# Shaping a minibinder for a HigA antidote protein

The target is a HigA family addiction module antidote protein from Bacteroidota.

Target sequence: MSTYKVIGNDGRELRPAFPTHPGEVLEMELEARELKKSSFAMDLRMYPSHFSDILKGRRGISAAIALKLEKALGIDAAFWLRMQMDYDLAIERQKLVEA

Starting binder: SENDLDRLIEFLIRKLVKLLSELGEDDGDDLPEEEKEEIGELIEAMEAAMKDGDGIEVIRILLQLMKIVKAAKKRKKAKQ

Here is the predicted structure of the unmutated complex.
Amino acid sequence: MSTYKVIGNDGRELRPAFPTHPGEVLEMELEARELKKSSFAMDLRMYPSHFSDILKGRRGISAAIALKLEKALGIDAAFWLRMQMDYDLAIERQKLVEA
Amino acid sequence: SENDLDRLIEFLIRKLVKLLSELGEDDGDDLPEEEKEEIGELIEAMEAAMKDGDGIEVIRILLQLMKIVKAAKKRKKAKQ
Repeated sequence: MSTYKVIGNDGRELRPAFPTHPGEVLEMELEARELKKSSFAMDLRMYPSHFSDILKGRRGISAAIALKLEKALGIDAAFWLRMQMDYDLAIERQKLVEA
Repeated sequence: SENDLDRLIEFLIRKLVKLLSELGEDDGDDLPEEEKEEIGELIEAMEAAMKDGDGIEVIRILLQLMKIVKAAKKRKKAKQ
């Protein structure tokens, strides 16, 4: 379960907060550094389409990708992997509630 | 490193402040009371996460706050 919830006027829990995919953080980091997405993907030796999938949340960040990001950006691989794990768990928990 | 997370946090705070100024929050607030309460709870949670040194949670909360403000901006523009 998320550590916080959205509660409506009638006291009922609103739709659960959207889980944060690490691709959202990565996109913001590239924006902060003024780095172009396609050029950065090539620096990681990654096809731009695969990188775009990560940024849009369609592809997860593996340990290998997390280590590439650590080397290129200085942000620990553990950060990326923890965010990915939390996202995956949040998605699977939503399925269990809706089932 | 922690310096890179602090820099990202600062960047996200600047974006959030800009989004809030574009919404006109100081002028008599277009947000429903329940969203105001949600924002307050998220700010408290962010302060607790900062105290705990949990940079991941701080970033997650900042992104959630930005989503709330962006949704409010879309509603306001849809009324125009």

Every structure and every effect of a substitution described here comes from computational prediction, not measurement.

## Helix 1 and the periphery

What happens with Leu12Glu, where the binder's helix 1 rests a leucine against the target's Met28?

Prediction: The substitution is deleterious. Glu12 still touches Met28, but the binder shifts and its Phe11 loses contact with target Glu31. A carboxylate is probably a poorer neighbor than leucine for a nonpolar methionine. The starting design remains the parent sequence, the best so far and the basis for the next trial.

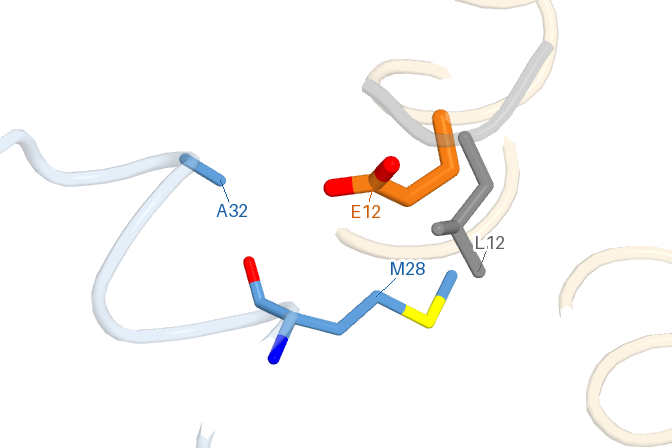
Leu12Glu beside target Met28 and Ala32, with the old side chain in gray, the new one in orange and target residues in blue. Only one of the repeated predictions is pictured each time, with dashes for its possible hydrogen bonds; the discussion ignores those that don't recur across predictions.

Does Lys77Arg matter, at a helix 3 position with no steady target contact?

Prediction: The swap is neutral and is not kept. Arginine preserves the positive charge and likewise finds no lasting partner.

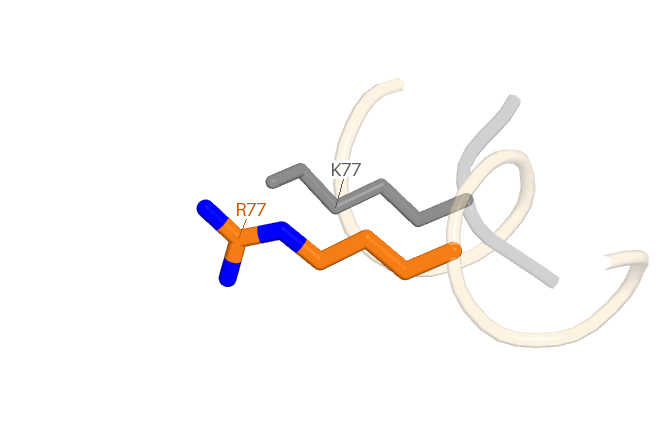
Lys77Arg, with no target residue near enough to draw.

What about Glu34Asp, which shortens a helix 2 side chain that grazes target Gly8, Asn9 and Leu14?

Prediction: Modelled binding is about the same, and Glu34 stays. Aspartate makes no steady contact, which suggests that the glancing touch contributes little.

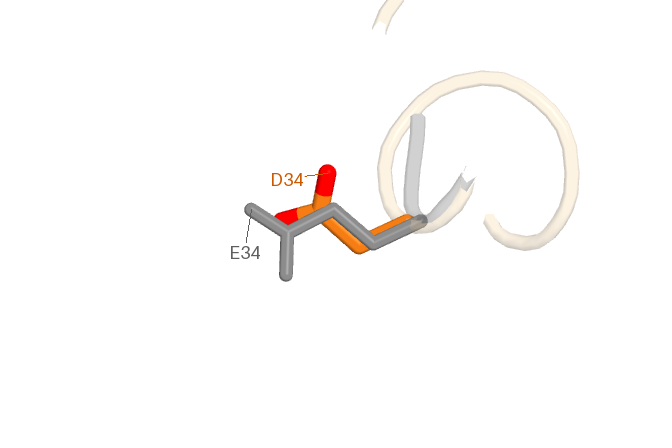
Glu34Asp, with the old binder overlaid on the new pose and no target residue near enough to draw.

## Helix 3 and its neighbors

How do Leu8Asn, Phe11Ile, Leu42Tyr and Ile56Trp fare together? In the parent sequence, Leu8 meets target Met28, Phe11 lies against target Glu31 and Ala32, and Ile56 sits on target Phe79, Arg82 and Met83. Binder Leu42 has no steady contact.

Prediction: A large loss, and the set is dropped. The binder can no longer be placed reliably, so its new contacts are unknown. Altering three nonpolar contact residues at once may be too disruptive, but none can be singled out.

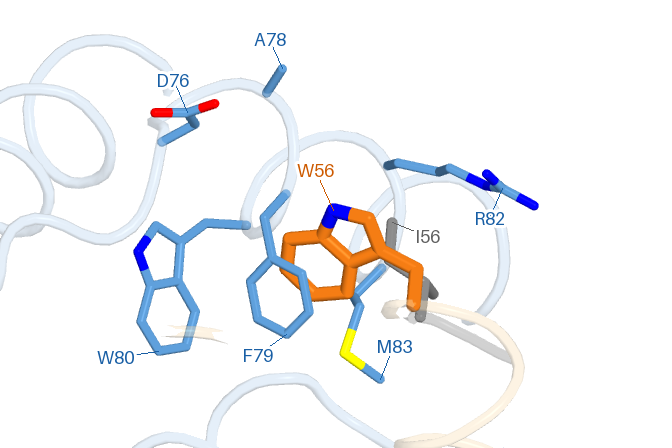
Ile56Trp overlaid on the earlier pose, near target Phe79, Trp80, Arg82 and Met83.

What does Ile56Tyr do alone, replacing the isoleucine on target Phe79, Arg82 and Met83?

Prediction: A large gain. Tyr56 keeps all three contacts and adds a hydrogen bond to target Asp86, although binder Arg60 loses its salt bridge to that residue. Tyrosine likely suits this site because its ring covers a largely nonpolar patch while its hydroxyl reaches the acid beside it. Tyr56 joins the parent sequence.

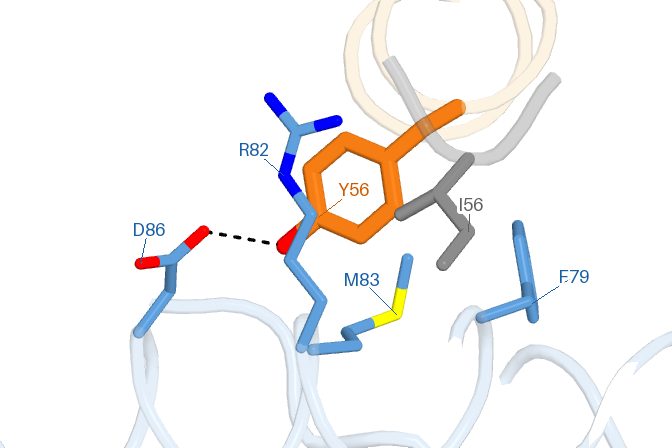
Ile56Tyr with target Phe79, Arg82, Met83 and Asp86.

What follows from combining Leu8Ala, Phe11Leu, Glu37Met and Tyr56Gln? Binder Leu8 now touches target Met28 and Glu29, and binder Glu37 hydrogen-bonds to target Asn9. Phe11 and Tyr56 sit on the target as described above.

Prediction: The combination is strongly deleterious and is discarded. No dependable bound arrangement emerges. Smaller side chains on helix 1 and the removal of two aromatic rings plausibly cost packing surface, though their shares cannot be separated.

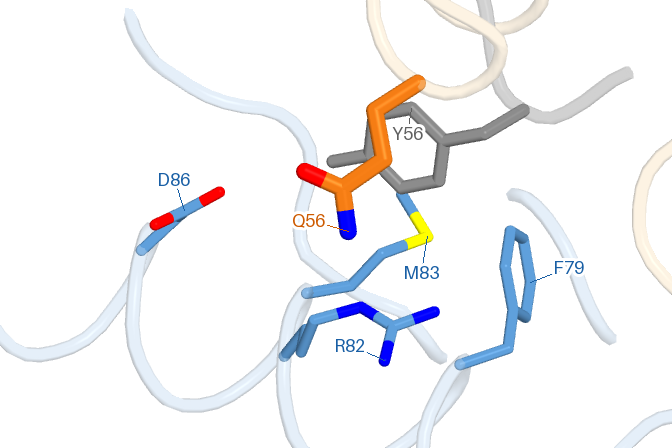
Tyr56Gln with target Phe79, Arg82, Met83 and Asp86.

How does the binder respond to Leu8Tyr, Glu41Leu, Tyr56Trp and Leu63Met? Besides revisiting Leu8 and Tyr56, this trial changes Glu41, which skims target Gly8, Asn9 and Leu14, and Leu63, which leans on target Glu24 and Val25.

Prediction: Computed binding is far weaker, so the parent sequence stands. The binder's placement is too uncertain to read contacts from. Bulkier rings might crowd the interface, but that is a guess.

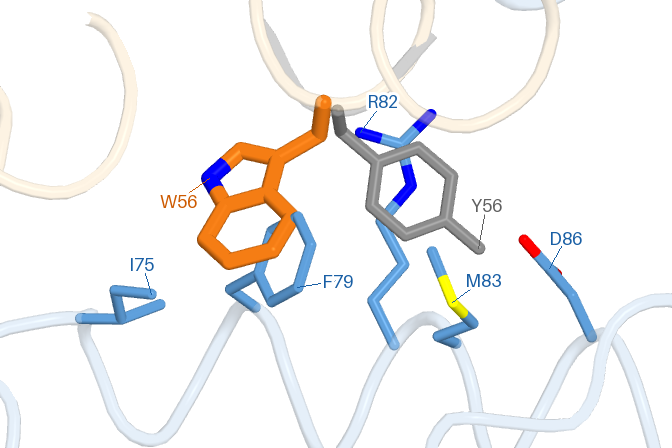
Tyr56Trp overlaid on the earlier pose, near target Ile75, Phe79, Arg82, Met83 and Asp86.

What if Tyr56Lys puts a positive charge where tyrosine covers target Phe79, Arg82 and Met83 and bonds to Asp86?

Prediction: A loss, and Tyr56 is retained. Lysine touches the same three residues and forms a salt bridge with Asp86. That charge pair apparently cannot make up for exchanging a broad, rigid ring for a thin, flexible chain.

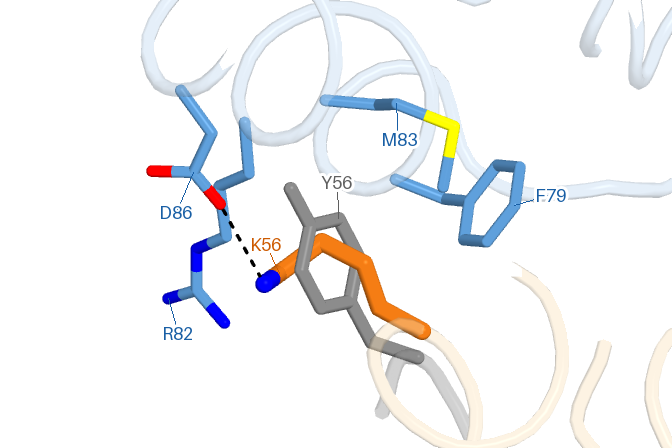
Tyr56Lys with target Phe79, Arg82, Met83 and Asp86.

And the reverse exchange, Lys67Tyr? The binder's Lys67 forms a salt bridge with target Glu24, and it both touches target Phe18 and hydrogen-bonds to its backbone.

Prediction: Expected binding is weaker, so Lys67 stays. Tyr67 has no steady partner, the binder shifts, and its Leu8 leaves target Met28 and Glu29. The lysine's charge probably helps hold this end of the interface in position.

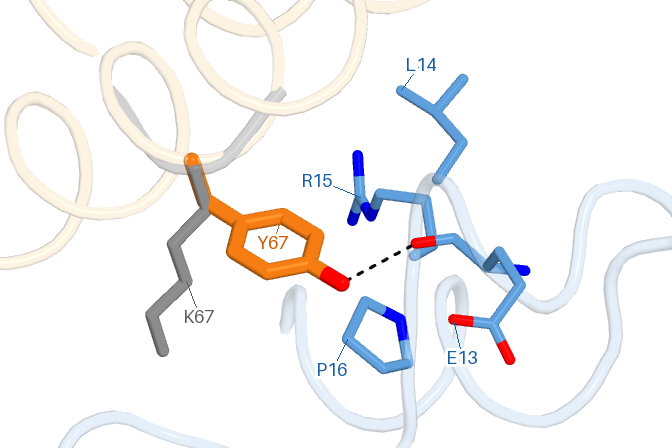
Lys67Tyr, with the old binder overlaid on the new pose, near target Glu13, Leu14, Arg15 and Pro16.

## Helices 2 and 3 and the start of helix 1

What comes of Glu2Asn, Met46Ala, Glu57His and Met66Ile together? Binder Glu2 and Met46 have no steady target contact, while Glu57 only brushes target Thr3 and Met66 brushes target Met28.

Prediction: The set is beneficial, and all four enter the parent sequence. His57 settles against target Tyr4, which also gains a contact from binder Ala49 and a hydrogen bond from binder Asp52. The other three new residues make no steady target contact. The cluster around Tyr4 may outweigh the hydrogen bonds lost at target Asn9 and Phe18, but no single substitution can take the credit.

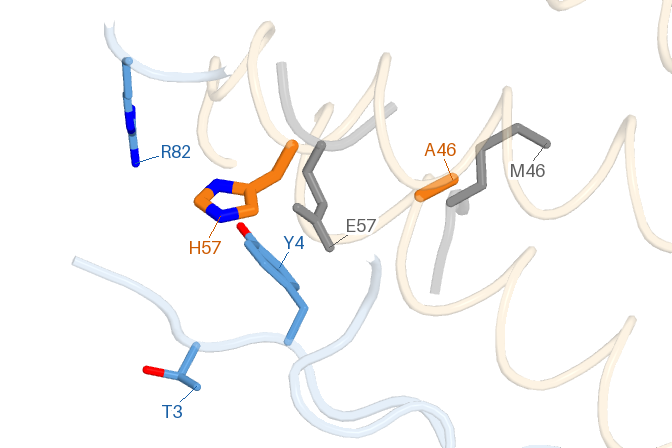
Glu57His and Met46Ala with target Thr3, Tyr4 and Arg82.

Where do Asp52Glu, Tyr56Trp, Arg60Gln and Leu63Ile lead? Binder Asp52 and Tyr56 hydrogen-bond to target Tyr4 and Asp86, respectively. Binder Arg60 touches target Met83 and again pairs with Asp86, while Leu63 rests on target Val25.

Prediction: To a large loss, and none is kept. Trp56 still covers the tyrosine's patch, and Ile63 reaches target Thr20, Val25 and Met28. However, Glu52 lets go of Tyr4, and Gln60 only skims target Thr20 and Met83. Losing the polar links to Tyr4 and Asp86 is a plausible cause, along with loosened contacts at the binder's N-terminus.

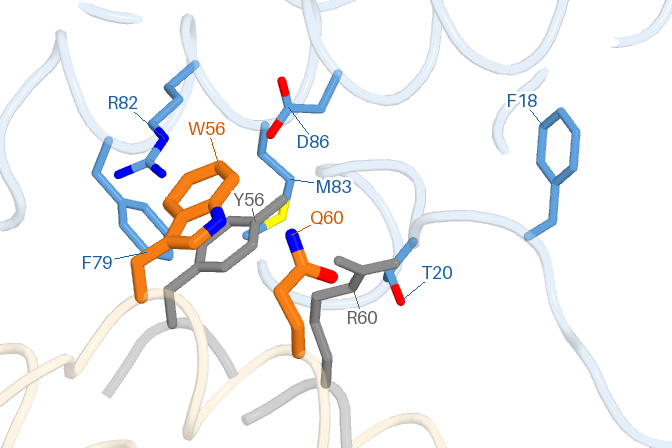
Tyr56Trp and Arg60Gln near target Thr20, Phe79, Arg82, Met83 and Asp86.

What is the effect of Leu63His, which replaces the leucine on target Val25 with a polar ring?

Prediction: Modelled binding weakens, and Leu63 remains. His63 hydrogen-bonds to target Thr20 and Glu24 and touches Met28, but it leaves Val25, and binder Leu8 and Lys15 both lose Met28. The new hydrogen bonds, which compete with water, may not repay the lost nonpolar packing.

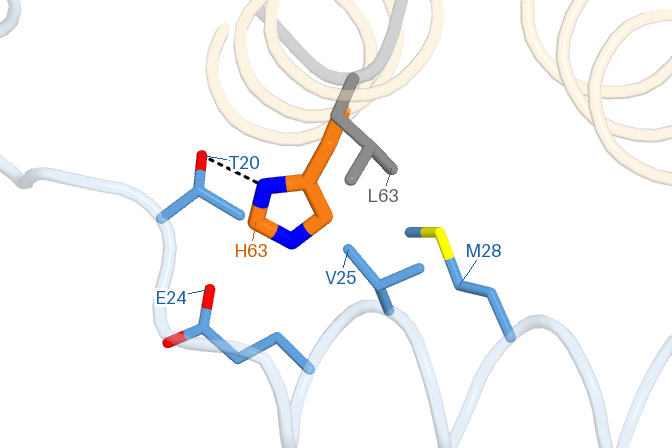
Leu63His with target Thr20, Glu24, Val25 and Met28.

How about Asp4Thr, Arg7Gln, Tyr56Leu and His57Gly? Binder Asp4 touches target Gly74 and forms a salt bridge with target Arg33, which also lies near the like-charged binder Arg7. Tyr56 occupies its patch beside target Asp86, and His57 lies on target Tyr4.

Prediction: This trial is strongly deleterious and is set aside. The Arg33 salt bridge disappears, Leu56 holds only target Phe79 and Met83, and binder positions 49, 52 and 57 all lose Tyr4. Any relief from removing Arg7's charge seems to be swamped by these combined losses.

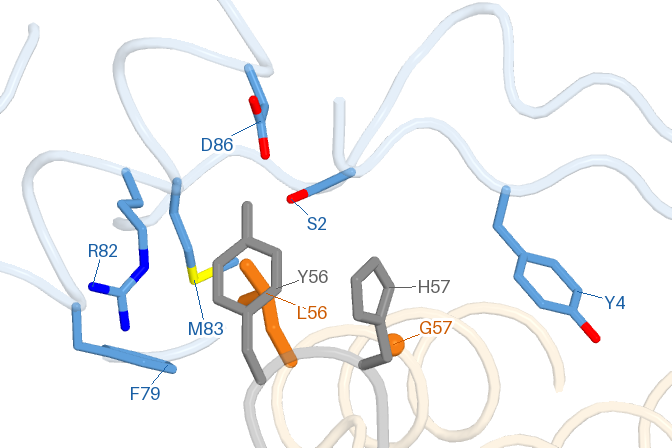
Tyr56Leu and His57Gly near target Tyr4, Phe79, Arg82, Met83 and Asp86.

## The rim and the supporting scaffold

Does Ala48Lys change things, lengthening a helix 2 residue that only just reaches target Tyr4?

Prediction: It is neutral, and Ala48 stays. Lys48 does lie against Tyr4, but a flexible side chain at the rim may add little.

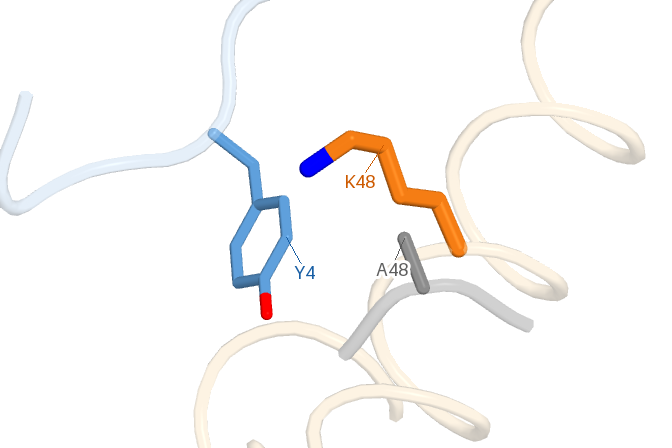
Ala48Lys with target Tyr4.

What does Asp26Leu do at a binder loop position with no steady target contact?

Prediction: Computed binding is essentially unchanged, and the substitution is not adopted. Leucine also stays clear of the target, so it presumably has nothing there to pack against.

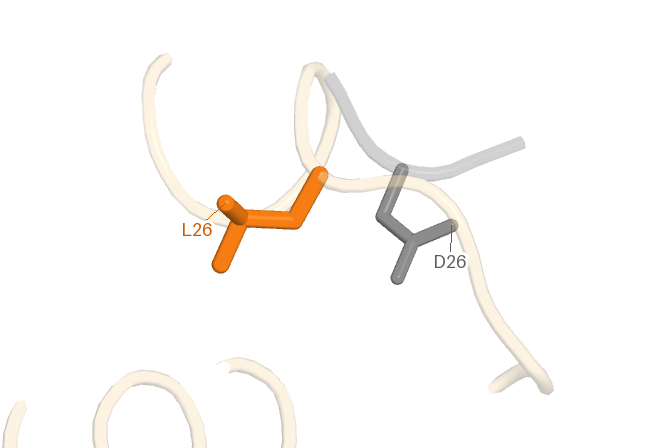
Asp26Leu, with the old binder overlaid on the new pose and no target residue near enough to draw.

What about Val17Pro, at a helix 1 position that also lacks a steady target partner?

Prediction: A loss, and Val17 is kept. Pro17 makes no steady contact either, and the interface contacts do not explain the result. Proline lacks a backbone amide hydrogen and may destabilize the helix.

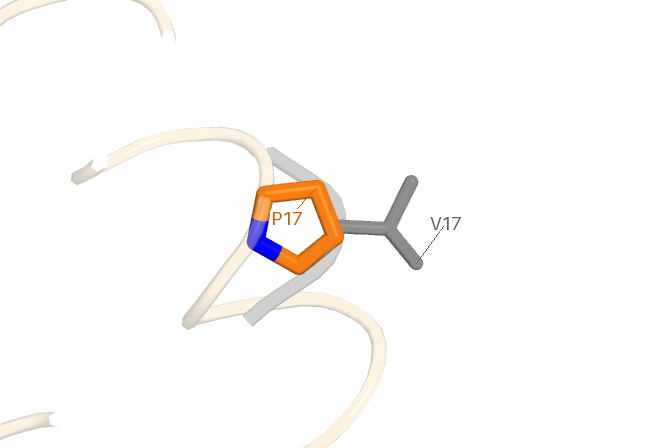
Val17Pro, with no target residue near enough to draw.

## The whole interface

The best design carries Glu2Asn, Met46Ala, Ile56Tyr, Glu57His and Met66Ile, for a large predicted gain over the start.

Final binder: SNNDLDRLIEFLIRKLVKLLSELGEDDGDDLPEEEKEEIGELIEAAEAAMKDGDGYHVIRILLQLIKIVKAAKKRKKAKQ

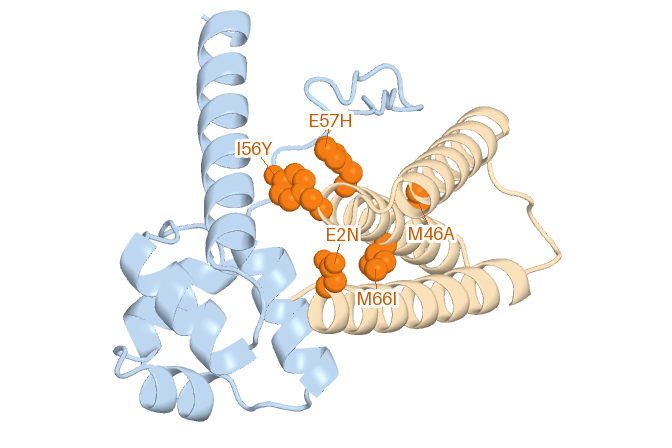
The final complex, with the target in pale blue, the binder in pale orange and side chains that differ from the start as orange spheres.

The predictions favor nonpolar packing bordered by matched polar groups. The clearest preference is for tyrosine at binder position 56, covering target Phe79, Arg82 and Met83 and sharing target Asp86 with binder Arg60. Single substitutions also favor leucine at 12 against target Met28, leucine at 63 against target Val25, and a positive lysine at 67 opposite target Glu24.

Other preferences rest on combined substitutions and are less certain: an acid at binder position 4 for target Arg33, nonpolar Leu8 and Phe11 along the target's Met28 to Ala32 stretch, and binder Asp52 and His57 around target Tyr4.

The predictions argue against proline within helix 1, against replacing several central contacts at once, and against giving up a well-fitted ring or leucine just to gain a salt bridge or hydrogen bond.